# Interface edits in a minibinder against a cis-CaaD-like tautomerase

The binder covers a surface where loops and helices surround a hydrophobic patch with a largely basic rim. This surface belongs to a tautomerase cis-CaaD-like domain-containing protein from leotiomyceta.

Target sequence: MPLWQIFHPPSTFTTPASKQALAADLTSIYTSAGLPAFYVVVHFIPVPGADTFVGGRPRSEDAGARPFVRFVADHIAVHVTPKNGDDDDVESVQKTTRVLDRVHAAIRPHVREQDCDWEVHIDETPRGLWAINGLVPPPFGSDAEKRWAELNRPVEWEEEQPE

Starting binder, 84 residues: SSEAEFLRDLARAVRRYGFSDDTAEEVGSEFIFGGLSPNGASAAELLERFLAANRRRGDRRPSQRDVDELERTIDELLRRARAQ

Predicted complex (target, then binder):
């Protein structure tokens, strides 16, 4: 459900342990609320500093630049922006601020450890544009979603019957 | 465990009283990302969030009886979540 793409210079996150620690903290954002752990996909994508341009300038060591790490998250289905597109009211701003605060709390210790500059943004994808192993993911909070969380893998499921 | 269980019970209750899966999901995101917790929310506040989401989506309004029953159910779920 969240896809995290982390574009980083090879000089950062150089050990499996450093990647595991960040991936675990990102995963905890979602599993604390009971979402399946396997919904969280994290890619570490190395991009040399010479190939990373910020403000038209390379972020290479040869140019004396600080490393730059770019976080892109896509939240599929579970969204905070309003469906009607009105996102400048007080409630909408408070929701997006809280999302970013939670994301910042997960990221900040790691970017401090790497001594880098960084930027993050969150995209949102409609639930209807989402499939896992060709399956339609179950509704939020459903018994099928609980089963997917317990198994930590997708399984075929049938829509719940009204009681 | 406790937050996950609460959110599942809340989603089930909301669907029982005629709200869509999408409405349950929209309000559920407030607990995942928006800083709401069972200790920080009232039944009336949560109900209004469900009603507001339902209006924004253009979904059929639940009956007043269903709204009243949902509020009582949310209040019970909040009490359970707050009690150990």
């Amino acid at each position: 459900m969240p896809l995290w793409q982390i574009f980083h210079p090879p000089s950062t996150f150089t050990t499996p342990a450093s990647k595991q620690a960040l991936a675990a903290d990102l995963t905890s954002i979602y599993t604390s609320a009971g979402l399946p752990a396997f919904y969280v996909v994290v890619h570490f994508i190395p991009v040399p500093g010479a190939d990373t341009f910020v403000g038209g300038r390379p972020r290479s060591e040869d140019a004396g630049a600080r490393p730059f790490v770019r976080f892109v998250a896509d939240h599929i289905a579970v969204h905070v922006t309003p469906k009607n597109g009105d996102d400048d009211d007080v409630e909408s701003v408070q929701k997006t601020t809280r999302v970013l605060d939670r994301v910042h709390a997960a990221i900040r210790p790691h970017v401090r450890e790497q001594d880098c500059d960084w930027e993050v943004h969150i995209d949102e994808t409609p639930r209807g544009l989402w499939a896992i192993n060709g399956l339609v993911p179950p509704p939020f909070g459903s018994d099928a979603e609980k089963r997917w969380a317990e198994l930590n893998r997708p399984v075929e499921w049938e829509e719940e019957q009204p009681e | 465990s406790s937050e996950a269980e609460f959110l599942r019970d809340l989603a089930r209750a909301v669907r029982r009283y005629g709200f869509s899966d999408d409405t349950a999901e929209e309000v559920g995101s407030e607990f995942i990302f928006g800083g709401l917790s069972p200790n920080g929310a009232s039944a009336a506040e949560l109900l209004e969030r469900f009603l507001a989401a339902n209006r924004r989506r253009g979904d059929r309004r639940p009956s007043q009886r269903d709204v009243d029953e949902l509020e009582r159910t949310i209040d019970e779920l909040l009490r359970r979540a707050r009690a150990q």

All structures and binding outcomes here are computer predictions, not measurements.

At the start, the binder's second helix sets Ile32 and Phe33 against the hydrophobic patch, while its Glu25 and Glu30 pair with target Arg127 and Lys95. The first helix lies along target residues Phe140 to Lys146.

## Glu25Ala/Glu30Asp

Glu25Ala/Glu30Asp, in the second helix, leaves predicted affinity about the same. Alanine keeps contact with target Phe140 but gives up Ala77, Val78 and the Arg127 salt bridge. The shorter Asp30 still pairs with target Lys95 and avoids the like charge of Glu91, so a gain may offset a loss. Neither edit is kept.

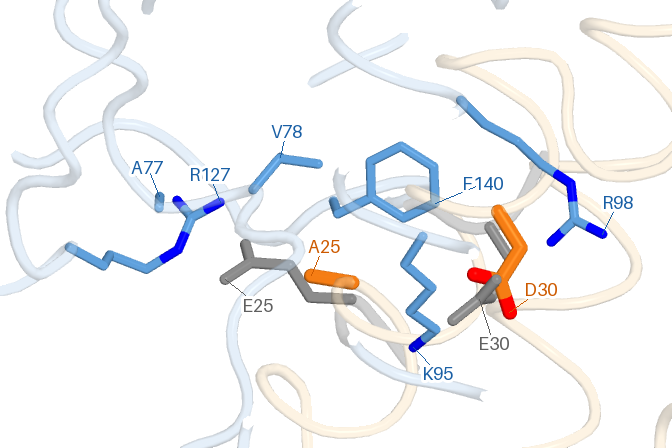
Glu25Ala/Glu30Asp, with old side chains gray, new ones orange and target residues, including Lys95, Arg127 and Phe140, blue. Here and below, any dashes link polar atoms that lie close in one sampled model; only those that persist from model to model count as bonds in the text.

## Ala24Val/Ser29Val

Ala24Val/Ser29Val is predicted to stabilize the complex greatly. Within the second helix, position 29 trades a hydrogen bond to the target's His79 backbone for packing against Val78, while position 24 still only grazes Phe140. Binder Leu7 loses contact with target Ala33. Nonpolar packing by Val29 is a plausible cause, although neither edit is tested alone. This mutant becomes the best design so far.

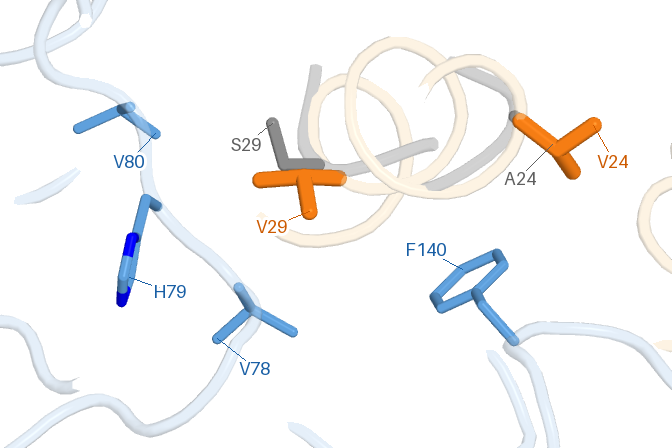
Ala24Val/Ser29Val beside target Val78, His79, Val80 and Phe140.

## Glu25Ala

With Glu25Ala alone, predicted affinity decreases relative to the best design so far. The methyl group touches target Phe140 but reaches neither Ala77 nor Arg127, suggesting that glutamate's length and charge are useful. The earlier neutral result may reflect the accompanying Asp30 or the absence of the two valines.

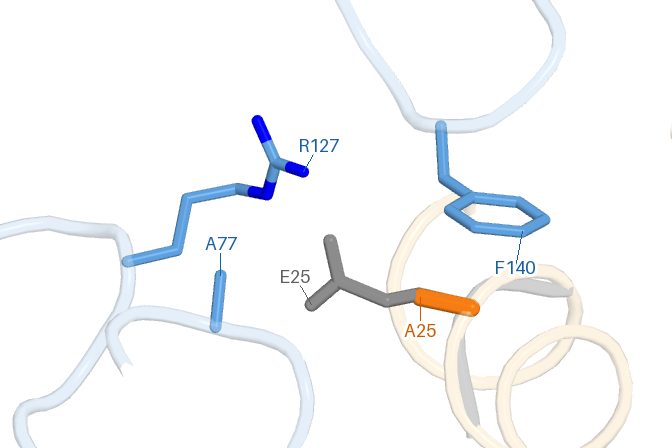
Glu25Ala with target Ala77, Arg127 and Phe140.

## Ala4Thr/Arg12Lys

The first-helix mutant Ala4Thr/Arg12Lys has essentially unchanged predicted affinity. Threonine rests on target Gly34, which alanine only brushes, and lysine preserves the salt bridge to target Asp143. Either positive side chain appears adequate at position 12. The edits are not carried forward.

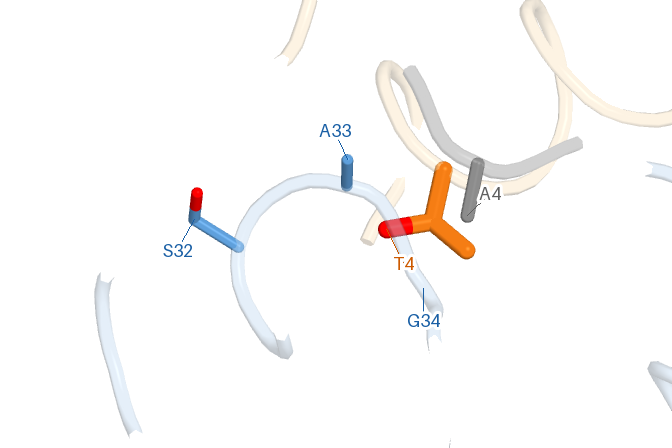
Ala4Thr near target Ser32, Ala33 and Gly34.

## Asp21Phe

Asp21Phe is expected to reduce affinity sharply. Aspartate, early in the second helix, lies against target Pro139, whereas the mutant cannot be placed reliably on the target. Aromatic rings often pack well on proline, but this site may lack room for one.

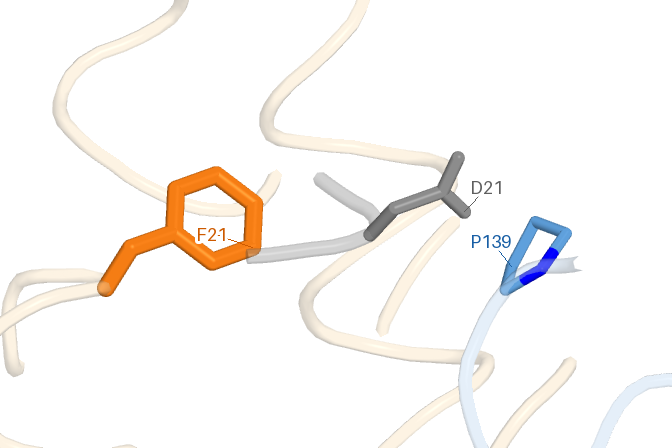
Asp21Phe, overlaid on the earlier design's pose, beside target Pro139.

## Glu30Ala/Phe33Arg

Predicted affinity decreases steeply with Glu30Ala/Phe33Arg. In the best design so far, Glu30 forms salt bridges with target Lys95 and Arg98, and Phe33 sits among target Ile29, Tyr30, His75, Val80 and Val99. The mutant's binding geometry is uncertain. Removing the ion pairs and putting a charge into a mostly nonpolar pocket could both contribute.

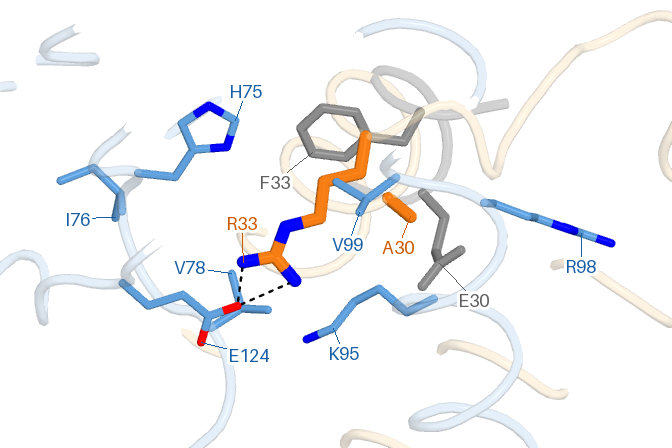
Glu30Ala/Phe33Arg with target residues including His75, Lys95, Arg98 and Val99.

## Ile32Arg

Ile32Arg is predicted to destabilize the complex severely. Isoleucine, near the end of the second helix, nestles against target Ala33, Leu35, Val78 and Phe140. No dependable arrangement emerges with arginine, probably because these nonpolar neighbours cannot compensate for stripping water from its charge.

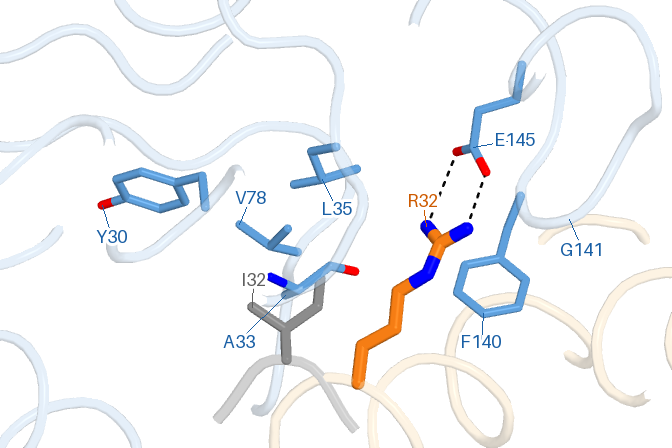
Ile32Arg among target residues including Ala33, Leu35, Val78 and Phe140.

## Ala4Phe/Arg8Glu

Ala4Phe/Arg8Glu brings a large decrease in predicted affinity. In the first helix, Phe4 packs against target Ala33 and Gly34, which alanine hardly reaches, and Glu8 replaces a like-charge encounter with target Lys146 by a salt bridge. Both changes look favourable, so the contacts do not explain the result.

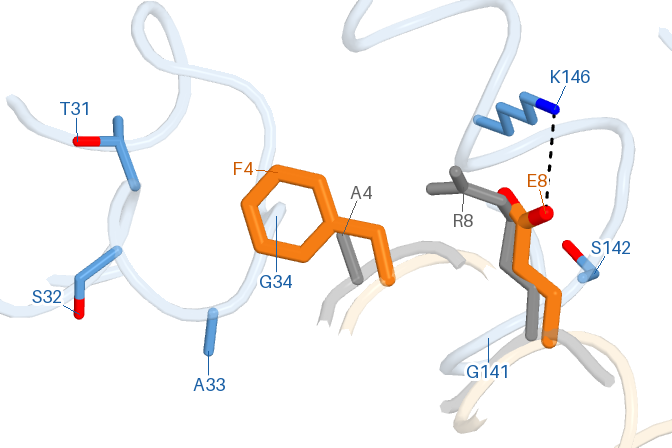
Ala4Phe/Arg8Glu with target residues including Ala33, Gly34 and Lys146.

## Glu25Arg/Phe33Tyr

Together, Glu25Arg/Phe33Tyr are expected to reduce affinity greatly. The mutant has no trustworthy placement, so its contacts are unknown. Arginine could repel target Arg127, the former partner of Glu25, and tyrosine's hydroxyl may fit poorly in the pocket around Phe33. The two effects cannot be separated.

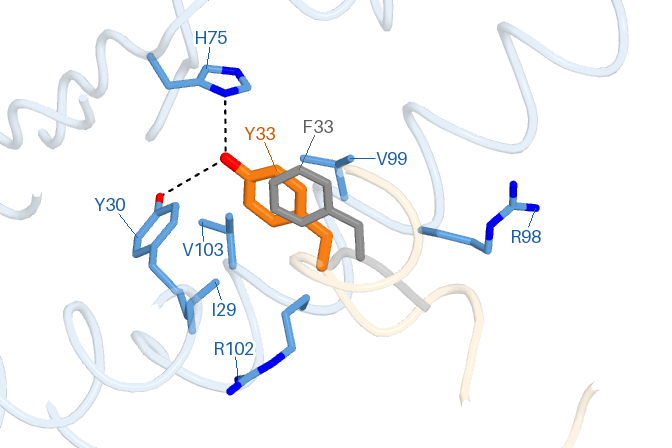
Phe33Tyr with target residues including Ile29, Tyr30, His75 and Val99.

## Arg8Glu/Gly34Trp

Arg8Glu/Gly34Trp is predicted to destabilize the complex strongly. Beforehand, Arg8 lies against target Lys146, and binder Gly34, in the loop after the second helix, skims target Arg98; afterwards, the binding mode is unresolved. Tryptophan may crowd or stiffen the loop. Arg8Glu is also suspect, having appeared in two unfavourable mutants, but never alone.

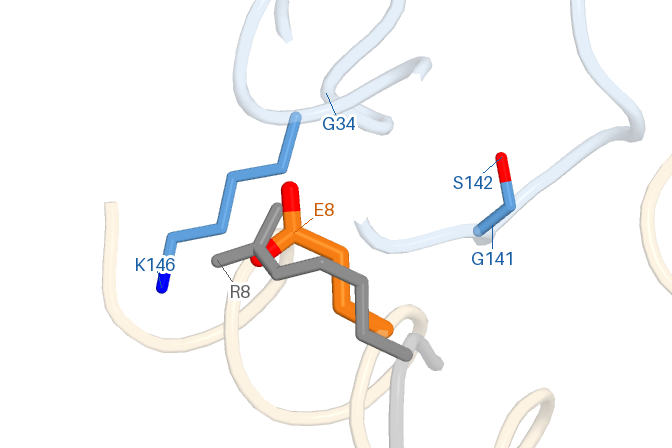
Arg8Glu near target Gly34, Gly141, Ser142 and Lys146.

## Asp21Phe/Glu25Thr

For Asp21Phe/Glu25Thr, predicted affinity decreases sharply. The original residues contact target Pro139, Ala77, Phe140 and Arg127, but the new ones cannot be located with confidence. Threonine cannot supply a salt bridge, yet Asp21Phe alone already gives a large loss, so threonine's share is unclear.

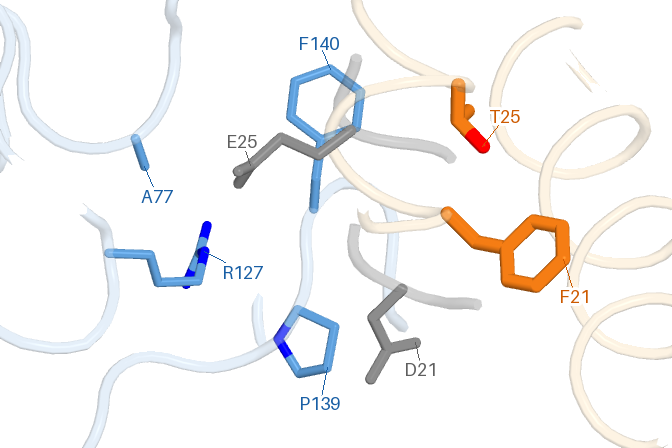
Asp21Phe/Glu25Thr, overlaid on the earlier design's pose, with target Ala77, Arg127, Pro139 and Phe140.

## Phe33Leu

Phe33Leu is expected to reduce affinity by a wide margin. Leucine retains target Tyr30, His75 and Val99 and picks up Val78, but loses Ile29 and Val80. Binder Leu7 regains target Ala33. Hydrophobic character alone seems insufficient in this pocket, which probably needs the breadth of a flat ring.

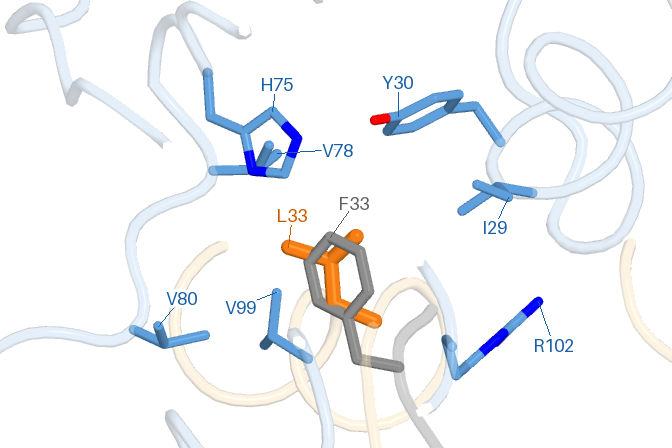
Phe33Leu among target residues including Ile29, Tyr30, His75 and Val80.

## Gly35Glu

The loop edit Gly35Glu is predicted to destabilize the complex. Glutamate packs against target Arg98, which glycine scarcely meets, but forms no salt bridge with it. Meanwhile binder Glu30 loses its own bridge to Arg98 and its packing on target Lys95. The new contact apparently comes at the cost of better ones.

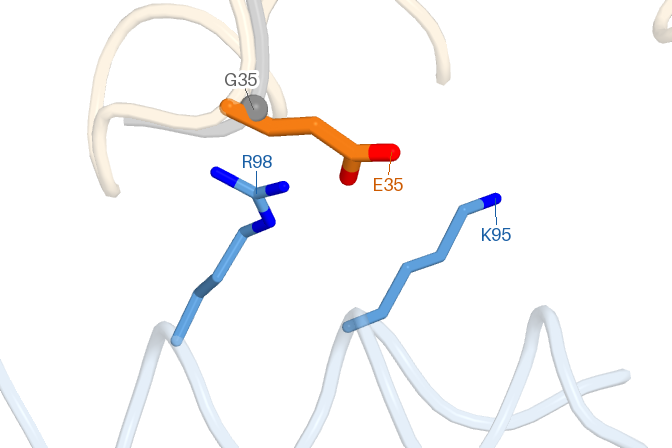
Gly35Glu beside target Lys95 and Arg98.

## Arg12Met/Gly34Glu

Predicted affinity decreases with Arg12Met/Gly34Glu. Methionine lies against target Gly141, Asp143 and Lys146 but forfeits the Asp143 salt bridge, while Glu34 pairs with target Arg98 in place of binder Glu30. The first helix gains contacts with target Ser32 and Ala33, but its Ala11 leaves target Gly141 and its Arg15 loses a hydrogen bond to the Phe140 backbone. These losses may outweigh the gains.

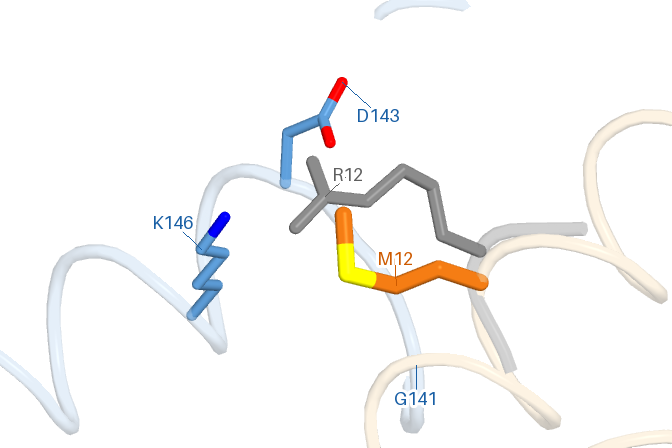
Arg12Met, with the old binder overlaid on the new pose, near target Gly141, Asp143 and Lys146.

## Glu25Met

Glu25Met is expected to reduce affinity. Methionine keeps target Ala77 and Phe140 and adds Val78, but cannot form the ion pair with Arg127. Among other shifts, binder Ile32 loses target Leu35 and Phe140, and Phe33 exchanges Val80 for Arg102. Extra packing at position 25 seems a poor substitute for the charge.

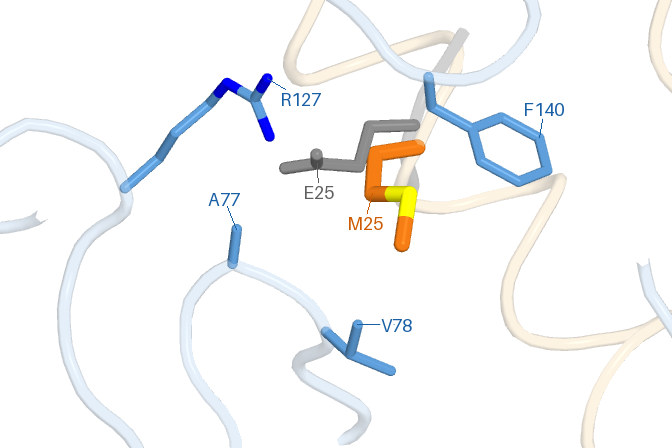
Glu25Met with target Ala77, Val78, Arg127 and Phe140.

## Phe33Val

With Phe33Val, predicted affinity decreases greatly. Valine still meets target Tyr30, His75 and Val99 but, like leucine, misses Ile29 and Val80. An underfilled pocket is the likely cause, and a new backbone hydrogen bond from binder Gly34 to target Arg98 does not make up the difference.

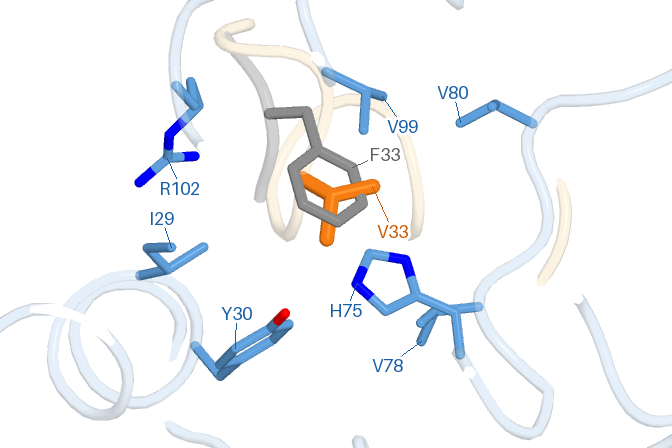
Phe33Val among target residues including Ile29, Tyr30, Val80 and Val99.

## Arg8Tyr

Arg8Tyr is expected to enhance affinity. Tyrosine preserves the packing on target Lys146 without placing a positive charge beside it. It also contacts target Gly34, Gly141 and Glu145 and hydrogen-bonds to the backbone of that Gly34. Relief of repulsion and a ring lying against exposed glycines probably both help. The edit joins the two valines in the best design so far.

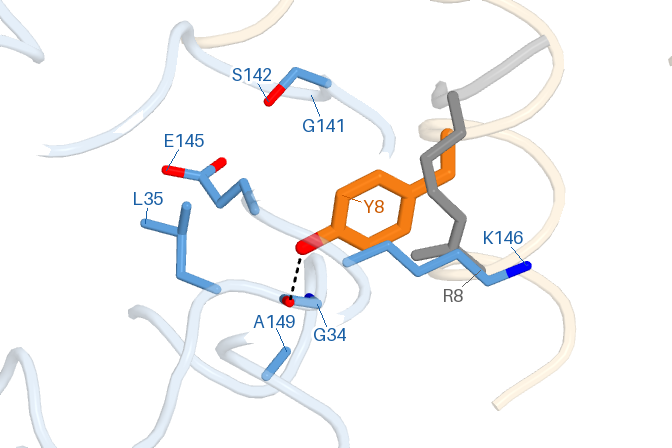
Arg8Tyr with target residues including Gly34, Gly141, Glu145 and Lys146.

## Glu25Lys

Glu25Lys is predicted to destabilize the complex severely. Lysine maintains contact with target Ala77 and Phe140, and binder Val29 now also reaches Phe140, but the Arg127 salt bridge disappears. The penalty exceeds that of alanine or methionine alone, consistent with repulsion adding to the lost attraction. Glu25 is retained.

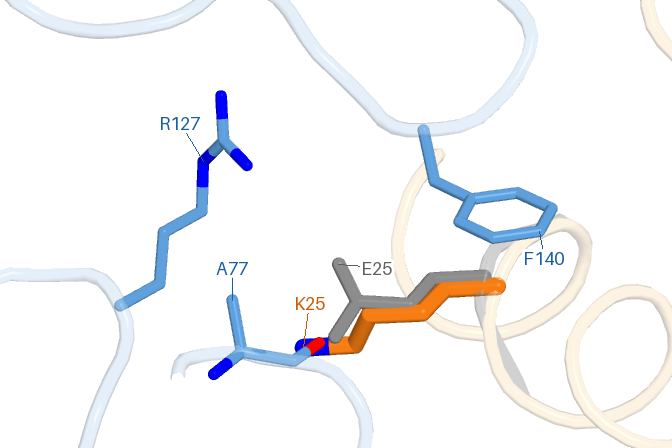
Glu25Lys beside target Ala77, Arg127 and Phe140.

## Ala24Val/Ser29Val with Arg8Tyr

The best design overall carries Arg8Tyr/Ala24Val/Ser29Val. Its interface is modelled with confidence, and its predicted affinity is far above that of the starting binder.

Final sequence: SSEAEFLYDLARAVRRYGFSDDTVEEVGVEFIFGGLSPNGASAAELLERFLAANRRRGDRRPSQRDVDELERTIDELLRRARAQ

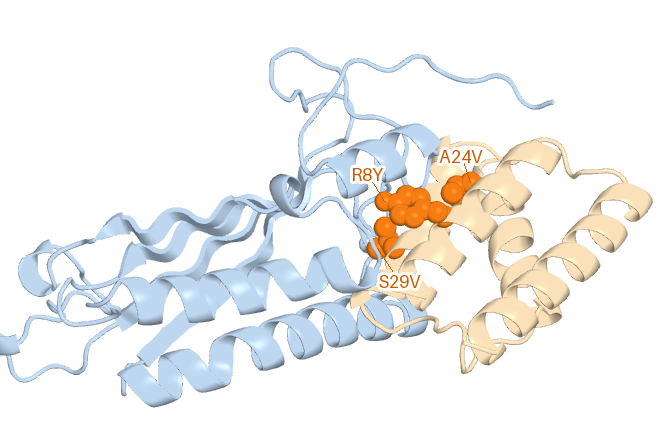
The final complex, with the target pale blue, the binder pale orange and side chains that differ from the start as orange spheres.

The predictions favour a nonpolar centre on the binder's second helix: phenylalanine at 33 in the pocket around target Tyr30 and Val99, isoleucine at 32 against Leu35 and Phe140, and valine at 29, introduced together with Val24, against Val78. Acidic residues flank this centre. Glu25, paired with target Arg127, is the better supported, while Glu30 meets Lys95 and Arg98. On the first helix, the predictions favour tyrosine at 8 between target Gly34 and Lys146, and accept arginine or lysine at 12 opposite Asp143.

They disfavour smaller aliphatic residues at binder position 33, arginine at 32, phenylalanine at 21 and removal or, especially, reversal of the charge at 25. The loop glycines at 34 and 35 also seem best left alone, since mutants with glutamate there lose the pairing of Glu30 with target Arg98 and have lower predicted affinity.